# Side-chain swaps on a minibinder for a CHRD domain protein

The surface this binder covers is mostly loops, including a proline-rich tail, on a CHRD domain-containing protein from Cytophagales. The binder has 84 residues and four helices. All structures here are predicted, and each effect comes from a computed rating of the interface, not from measurement.

Target: MQKSLKKFTVLVIAALATVGMQSCEIEGPDQDDIVKYQATINSQNTVPRSTSSAQGSASLEYNKTTRMLTYNVTYQGLVPTAGHIHKAQPAWETGPVVIPFNNVGTSPITGSMQLDNELETLLRLGNLYINLHTAQYPAGEIRGQVLPVPINEP

Starting binder: MLKEIDRLYDEISYEPLSDEEVEEKAKKIEELYKKVYEAYKKRGDKTNQERIVVVALNRLGSFTEIAGEGFAERAENLVKELEQ

Structure prediction before any mutation:
Amino acid sequence: MQKSLKKFTVLVIAALATVGMQSCEIEGPDQDDIVKYQATINSQNTVPRSTSSAQGSASLEYNKTTRMLTYNVTYQGLVPTAGHIHKAQPAWETGPVVIPFNNVGTSPITGSMQLDNELETLLRLGNLYINLHTAQYPAGEIRGQVLPVPINEP
Amino acid sequence: MLKEIDRLYDEISYEPLSDEEVEEKAKKIEELYKKVYEAYKKRGDKTNQERIVVVALNRLGSFTEIAGEGFAERAENLVKELEQ
């Protein structure tokens, strides 16, 4: 169940480690990079599925040096009563809250949190999701997976 | 290719498709992820190789609730194939 995700992580790290022999600076001056993540938030990923037409999106940045995750979540078409980042293993299932949001009734929802090793790993592996809850959909009206942003698309 | 994957994903999610149509579109999604991965690999872009694997696992596995059993294993098999 979790093997493919851990194999995923191991292969990534191993490939990078074999590049540089002389120092720990395998990626050179970009080791302090902000890693960007995004979420498309709608009813398609909710469990159970909602029939909502509400939409949202998130931009997230992870600072690998400070371990600080910052997030900006926007939405329209709903009035959230609660919102969170959850973990799930596998990614398409449900799981517990790991980051509760404040001030969810005002878009954008913003905040930050320093991640421990577990949360950083879950973030990198795509095992975190954003869920916005309402009175009509207490299990979640719209949901979005927090996924890395590929760039320079072929 | 990524935009085409998004379109196919939306079709599976929202349109009343037969099992055969879902299978055809899922195969196309897998083919497109392989092409994207290989293009990053040819460029030596290891960072985006890794990112596309995470994205593919998530997107394909998410069909478990929409289109039925087997998509979890299908997502894992694609990742194994890419990581060879």
């Amino acid at each position: 169940m979790q093997k493919s995700l851990k194999k995923f992580t191991v292969l990534v790290i191993a490939a990078l480690a074999t590049v540089g022999m002389q120092s720990c600076e395998i990626e050179g001056p970009d080791q302090d990079d902000i890693v960007k993540y995004q979420a498309t938030i709608n009813s398609q990923n909710t469990v159970p599925r909602s029939t909502s037409s509400a939409q949202g999106s998130a931009s997230l940045e992870y600072n690998k040096t400070t371990r600080m995750l910052t997030y900006n979540v926007t939405y329209q078409g709903l009035v959230p009563t609660a919102g969170h980042i959850h973990k799930a293993q596998p990614a398409w299932e449900t799981g517990p809250v790991v980051i509760p949001f404040n001030n969810v009734g005002t878009s954008p929802i913003t905040g930050s949190m320093q991640l421990d090793n577990e949360l950083e790993t879950l973030l990198r592996l795509g095992n975190l999701y954003i869920n916005l809850h309402t009175a009509q959909y207490p299990a979640g009206e719209i949901r979005g997976q927090v996924l890395p942003v590929p760039i320079n698309e072929p | 290719m990524l935009k085409e994957i998004d379109r196919l994903y939306d079709e599976i999610s929202y349109e009343p498709l037969s099992d055969e149509e879902v299978e055809e579109k899922a195969k196309k999604i897998e083919e497109l992820y392989k092409k994207v991965y290989e293009a990053y690999k040819k460029r030596g872009d290891k960072t985006n190789q890794e990112r596309i694997v995470v994205v593919a696992l998530n997107r394909l596995g998410s069909f478990t609730e929409i289109a039925g059993e087997g998509f979890a294993e299908r997502a894992e098999n694609l990742v194994k194939e890419l990581e060879q």

Each mutant is made from, and compared with, the best design so far, called the reference. Swapped positions always belong to the binder.

## Helix 3 and its neighbours

Is there any binding benefit from E to A at position 50? This helix 3 glutamate has no steady target contact.

Result: No predicted benefit, and no harm. Alanine makes no steady contact either. The pose shifts, adding contacts with the target's tail while binder N58 loses its hydrogen bonds, so gains and losses may cancel. The reference stays.

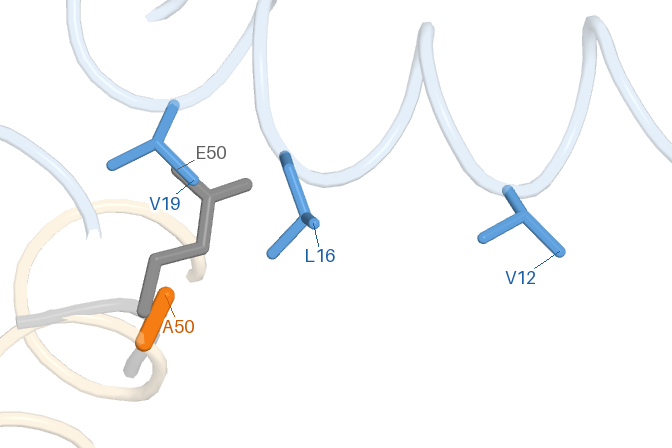
E to A at position 50 near target V12, L16 and V19, with the old side chain gray, the new one orange and target residues blue. These views use one predicted model apiece and draw its polar contacts as dashes; some don't hold up in repeat predictions, and the text doesn't count them.

Do V to I at position 22 and L to F at position 57 together improve or spoil binding? V22, in helix 2, has no steady target contact, while L57, in helix 3, rests against target W92.

Result: They are predicted to improve it, and both enter the reference. I22 stays off the target, and F57 meets W92, plausibly a good pairing of aromatic rings. Binder Y9 and D10 also gain hydrogen bonds to target N45 and Q44, respectively. Neither swap can be credited alone.

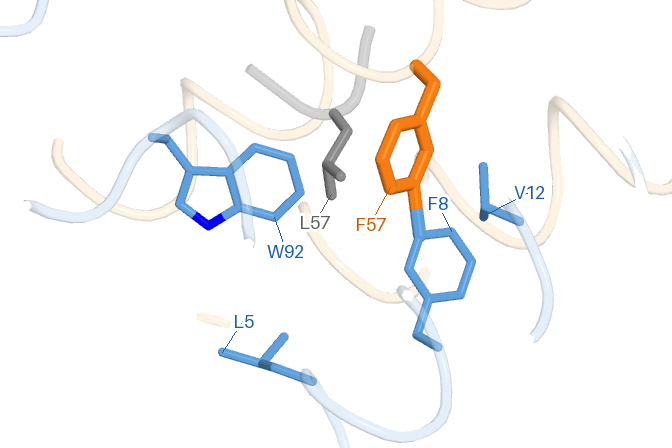
L to F at position 57, with target L5, F8, V12 and W92.

Would R to F at position 51 strengthen the grip? The helix 3 arginine lies against target P148.

Result: No, predicted binding stays roughly where it was. Phenylalanine spreads over target V35, P148 and P150, but binder Y9 and D10 let go, perhaps offsetting the added nonpolar contact. The swap is dropped.

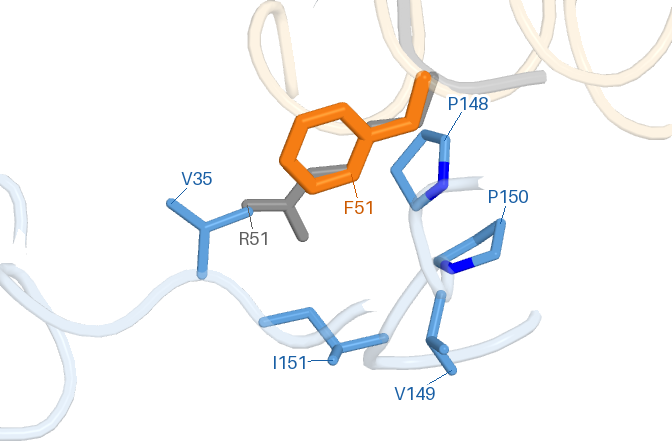
R to F at position 51, with target V35 and P148 through I151.

## The target's Q44 loop and the binder's position 50

Does binding benefit from S to Q at position 13? This helix 1 serine touches and hydrogen-bonds to target Q44, and its backbone bonds to target R49.

Result: No, it is a predicted liability. Glutamine still touches Q44 but makes neither hydrogen bond, and the binder's Y9 and D10 contacts disappear. A longer side chain probably fits poorly so close to the loop.

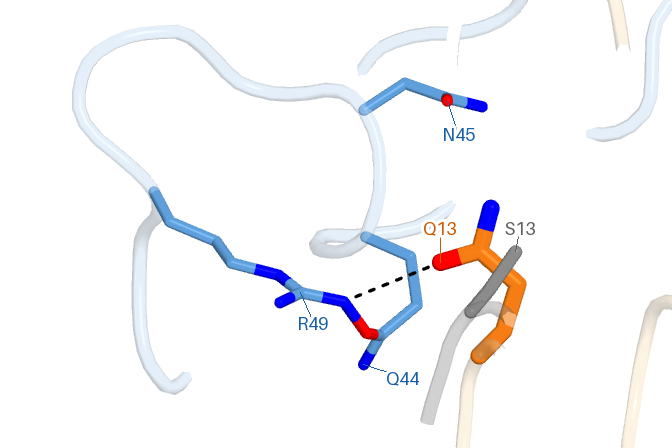
S to Q at position 13, with target Q44, N45 and R49.

Does I to N at position 66 tend to help or hurt? The helix 3 isoleucine only grazes target Q44 and R49.

Result: It hurts predicted binding. Asparagine finds no steady partner, the pose moves, and binder Y9 and D10 disengage. Isoleucine may help support this edge of the interface in a way a polar residue cannot.

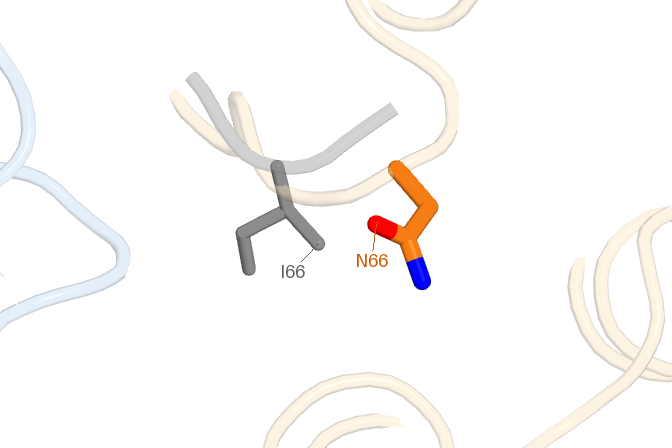
I to N at position 66, with the old binder laid onto the new pose and no target residue near enough to draw.

Would E to L at position 50 tighten the hold? In the current reference, the glutamate brushes target G20 and R124.

Result: No, the predicted hold is much weaker. Leucine has no steady contact, the pose shifts, and binder Y9, D10 and Y14 lose hydrogen bonds to the target's Q44 loop. Alanine was tolerated in the earlier reference, so nonpolar bulk is a likelier culprit than lost charge.

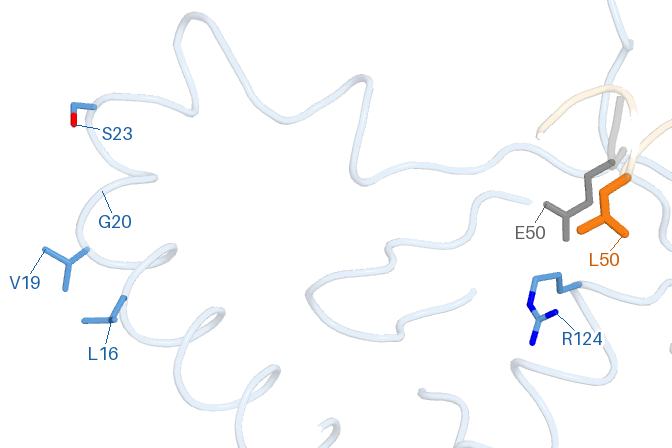
E to L at position 50, with target L16, V19, G20, S23 and R124.

## Around the target's W92

Is anything gained from E to H at position 65? This helix 3 glutamate sits against target V47.

Result: Yes, a predicted benefit, and H65 joins the reference. Histidine keeps V47, touches target W92, and hydrogen-bonds to both the W92 backbone and target E93. A ring that can donate hydrogen bonds likely suits this acidic neighbour better than another negative charge does.

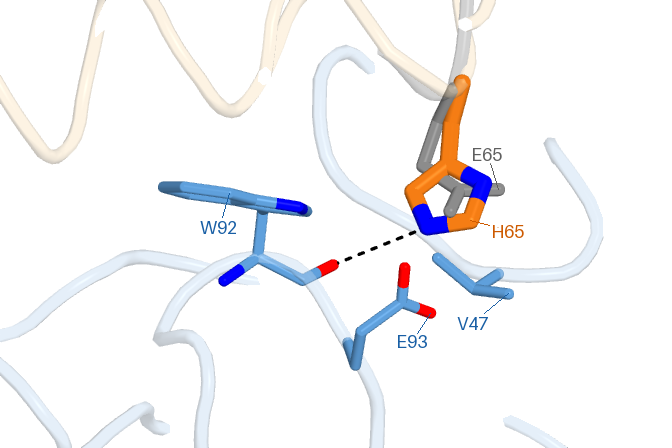
E to H at position 65, with target V47, W92 and E93.

Do V to Y at position 55 and G to T at position 61 improve or spoil binding? Both are in helix 3, where V55 contacts target P148 and G61 just reaches target W92.

Result: They spoil predicted binding badly. Y55 meets target L147 instead, T61 presses on W92, and binder Y14 and Y40 lose hydrogen bonds. Either larger residue could be crowding the interface.

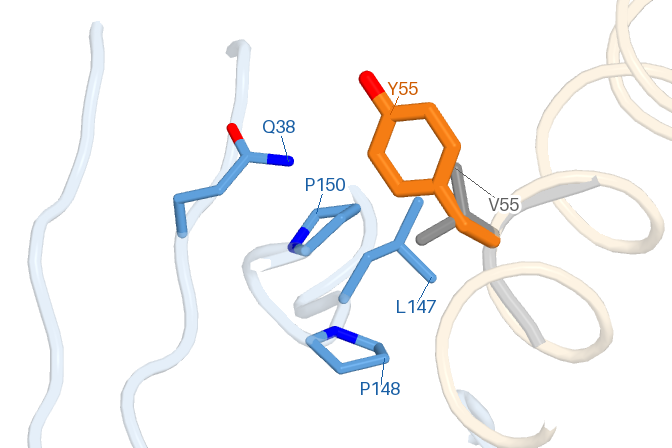
V to Y at position 55, with target Q38, L147, P148 and P150, and the old binder laid onto the new pose.

Would G to A at position 61 alone firm up the grip? Glycine makes only glancing contact with target W92.

Result: No, it weakens the modelled grip. Alanine now packs against W92, with no changes in contacts elsewhere. Even a methyl group seems to take space the tryptophan needs.

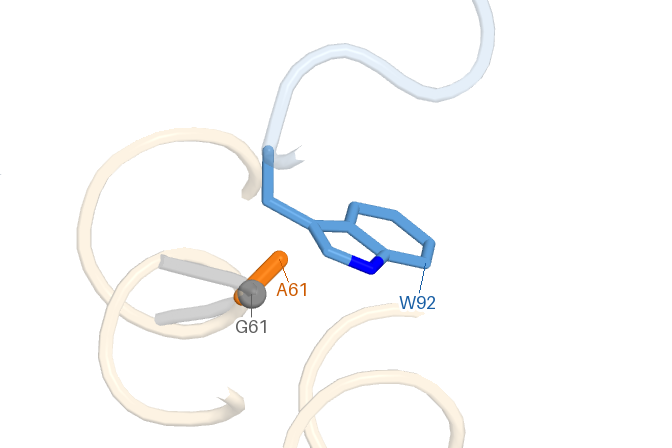
G to A at position 61, with target W92.

Is there any benefit from A to I at position 72? This helix 4 alanine nestles against target W92.

Result: None; predicted binding suffers. Isoleucine touches target L5 instead, and binder H65 loses its bond to target E93. The branched side chain probably disturbs the fit around W92.

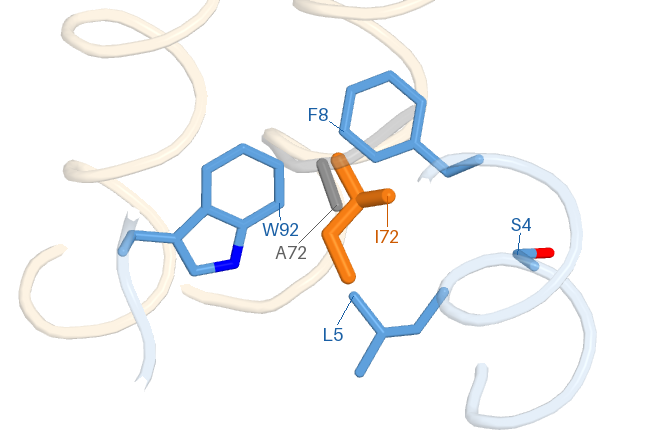
A to I at position 72, with target S4, L5, F8 and W92, and the old binder laid onto the new pose.

## Across the target's tail and loops

Are N to F at position 48 and V to L at position 55 helpful or harmful? In helix 3, N48 touches target P150 and I151 and hydrogen-bonds to the I151 backbone, while V55 covers target P148.

Result: The pair is predicted to be harmful. L55 adds P150, but F48 retains only nonpolar contact with I151. Losing the hydrogen bond may matter, though the swaps' effects cannot be separated.

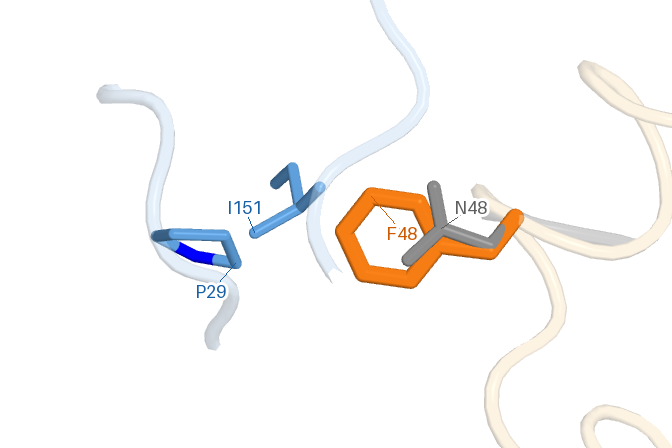
N to F at position 48, with target P29 and I151, and the old binder laid onto the new pose.

Would S to P at position 13 with I to L at position 66 strengthen binding? S13 touches target Q44 and bonds through its backbone to target R49; I66 skims both.

Result: No, predicted binding falls sharply. L66 settles against R49, but P13 loses the backbone bond, and binder D10 and Y14 lose hydrogen bonds too. Proline often distorts helices, making it a suspect, although it is not tested alone.

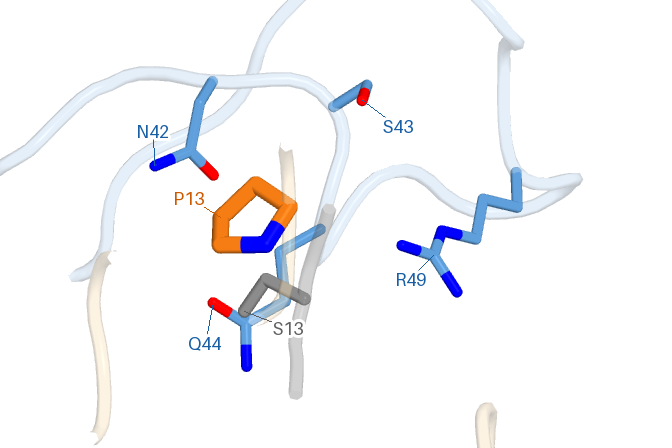
S to P at position 13, with target N42, S43, Q44 and R49, and the old binder laid onto the new pose.

Does T to L at position 64 bring any benefit? The helix 3 threonine leans on target W92.

Result: No, it is a large predicted liability. Leucine still touches W92, but binder H65 loses its bond to target E93. Extra bulk may upset that arrangement, outweighing contacts gained with target N45 and R49.

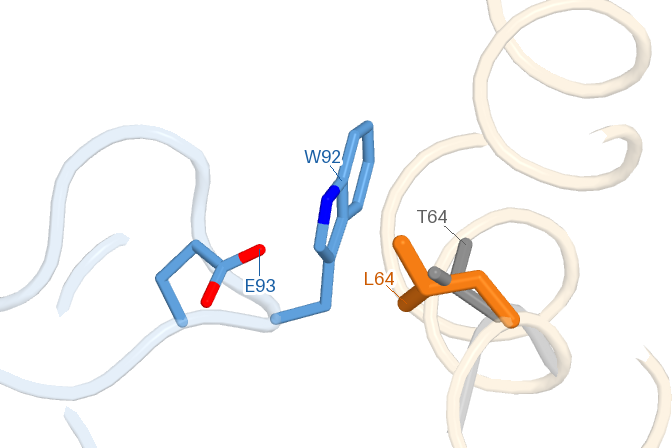
T to L at position 64, with target W92 and E93, and the old binder laid onto the new pose.

Do R to S at position 51 and G to L at position 61 improve or impair binding? R51 contacts target P148 and now hydrogen-bonds to the target's V149 backbone; G61 lies just within reach of target W92.

Result: They greatly impair predicted binding. S51 keeps only P148, L61 meets target L5 and W92, and binder Y9 and D10 come away. Given the alanine result, crowding at 61 is plausible, though serine may contribute.

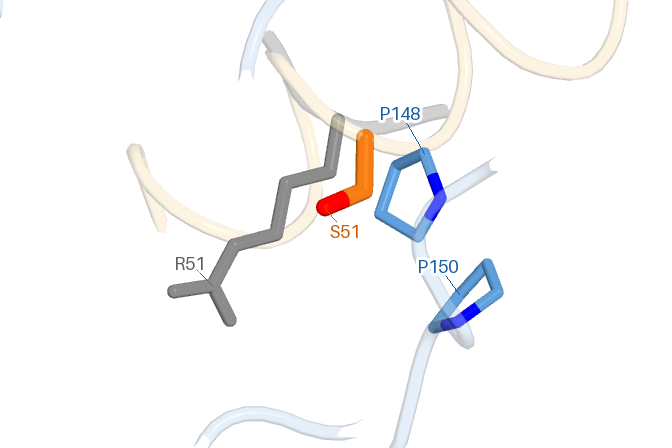
R to S at position 51, with target P148 and P150, and the old binder laid onto the new pose.

Would R to F at position 51 with N to S at position 58 give a stronger grip? R51 holds target P148 and V149. N58, also in helix 3, touches target Q145 and L147 and hydrogen-bonds to Q145 and the target's G126 backbone.

Result: No, the predicted grip is about the same, and the reference stands. F51 touches target V35 and P148, while S58 keeps only L147. New contacts, including a salt bridge from binder E50 to target R124, may make up for the missing hydrogen bonds.

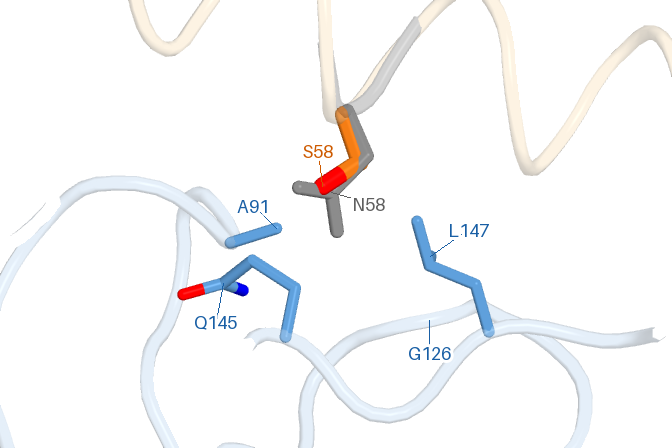
N to S at position 58, with target A91, G126, Q145 and L147, and the old binder laid onto the new pose.

Is there any advantage in G to N at position 61? The glycine scarcely contacts target W92.

Result: None; the predicted penalty is large. Asparagine pushes against W92, the pose shifts, and binder Y9 loses its contacts. Polar and nonpolar replacements both fare poorly here, which points to size.

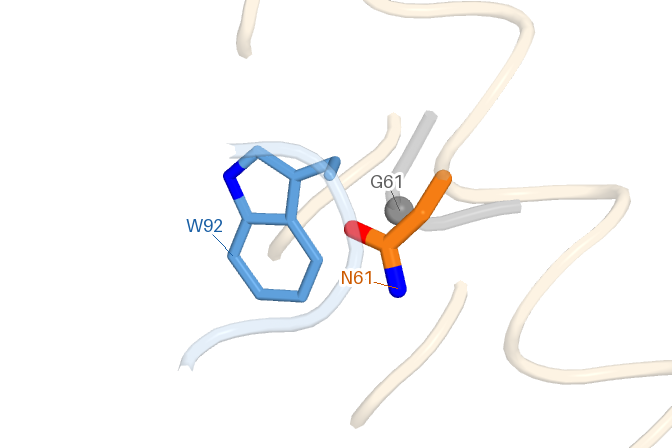
G to N at position 61, with target W92.

Do Y to I at position 40 and R to K at position 51 help or hinder? Y40, in helix 2, touches target P154 and bonds to the target's I151 backbone; R51 engages target P148 and V149.

Result: They seem to do neither in the prediction, and are not kept. I40 has no steady target contact, and K51 retains only P148. The contacts do not explain why these losses cost so little.

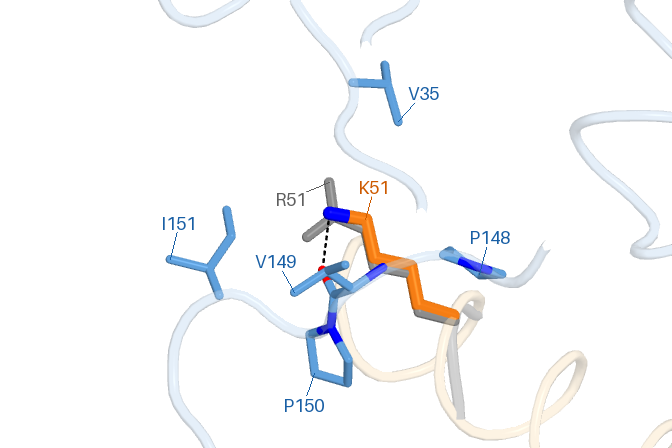
R to K at position 51, with target V35 and P148 through I151.

## The whole interface

The best design carries V to I at position 22, L to F at position 57 and E to H at position 65. Its predicted binding is far better than the starting binder's, and its interface is modelled with confidence.

Final binder: MLKEIDRLYDEISYEPLSDEEIEEKAKKIEELYKKVYEAYKKRGDKTNQERIVVVAFNRLGSFTHIAGEGFAERAENLVKELEQ

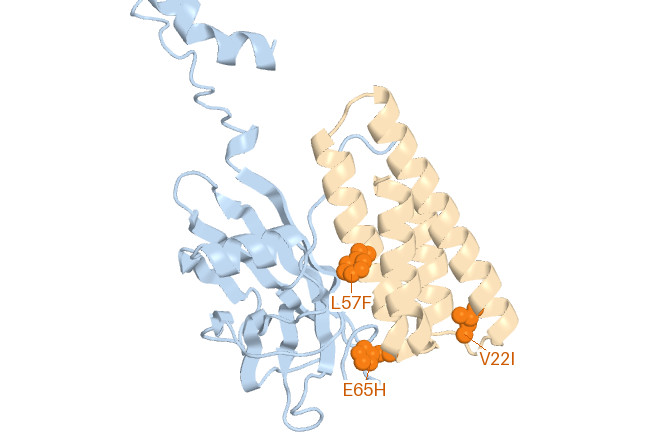
The final complex, with the target pale blue, the binder pale orange and side chains that differ from the start as orange spheres.

Around target W92, the predictions favor histidine at binder position 65, which also reaches target E93, and phenylalanine at 57, tested only alongside isoleucine at 22. They favor keeping binder G61, T64 and A72 compact, since every mutant with more bulk there does worse.

At the target's Q44 loop, they favor a small serine at 13 and isoleucine at 66, with binder Y9, D10 and Y14 supplying hydrogen bonds. Along the target's tail, they favor retaining binder N48 and V55, on evidence from paired swaps, while positions 40, 51 and 58 appear more forgiving. The changes they argue against most strongly are a side chain at 61, leucine at 50 or 64, and proline at 13 paired with leucine at 66.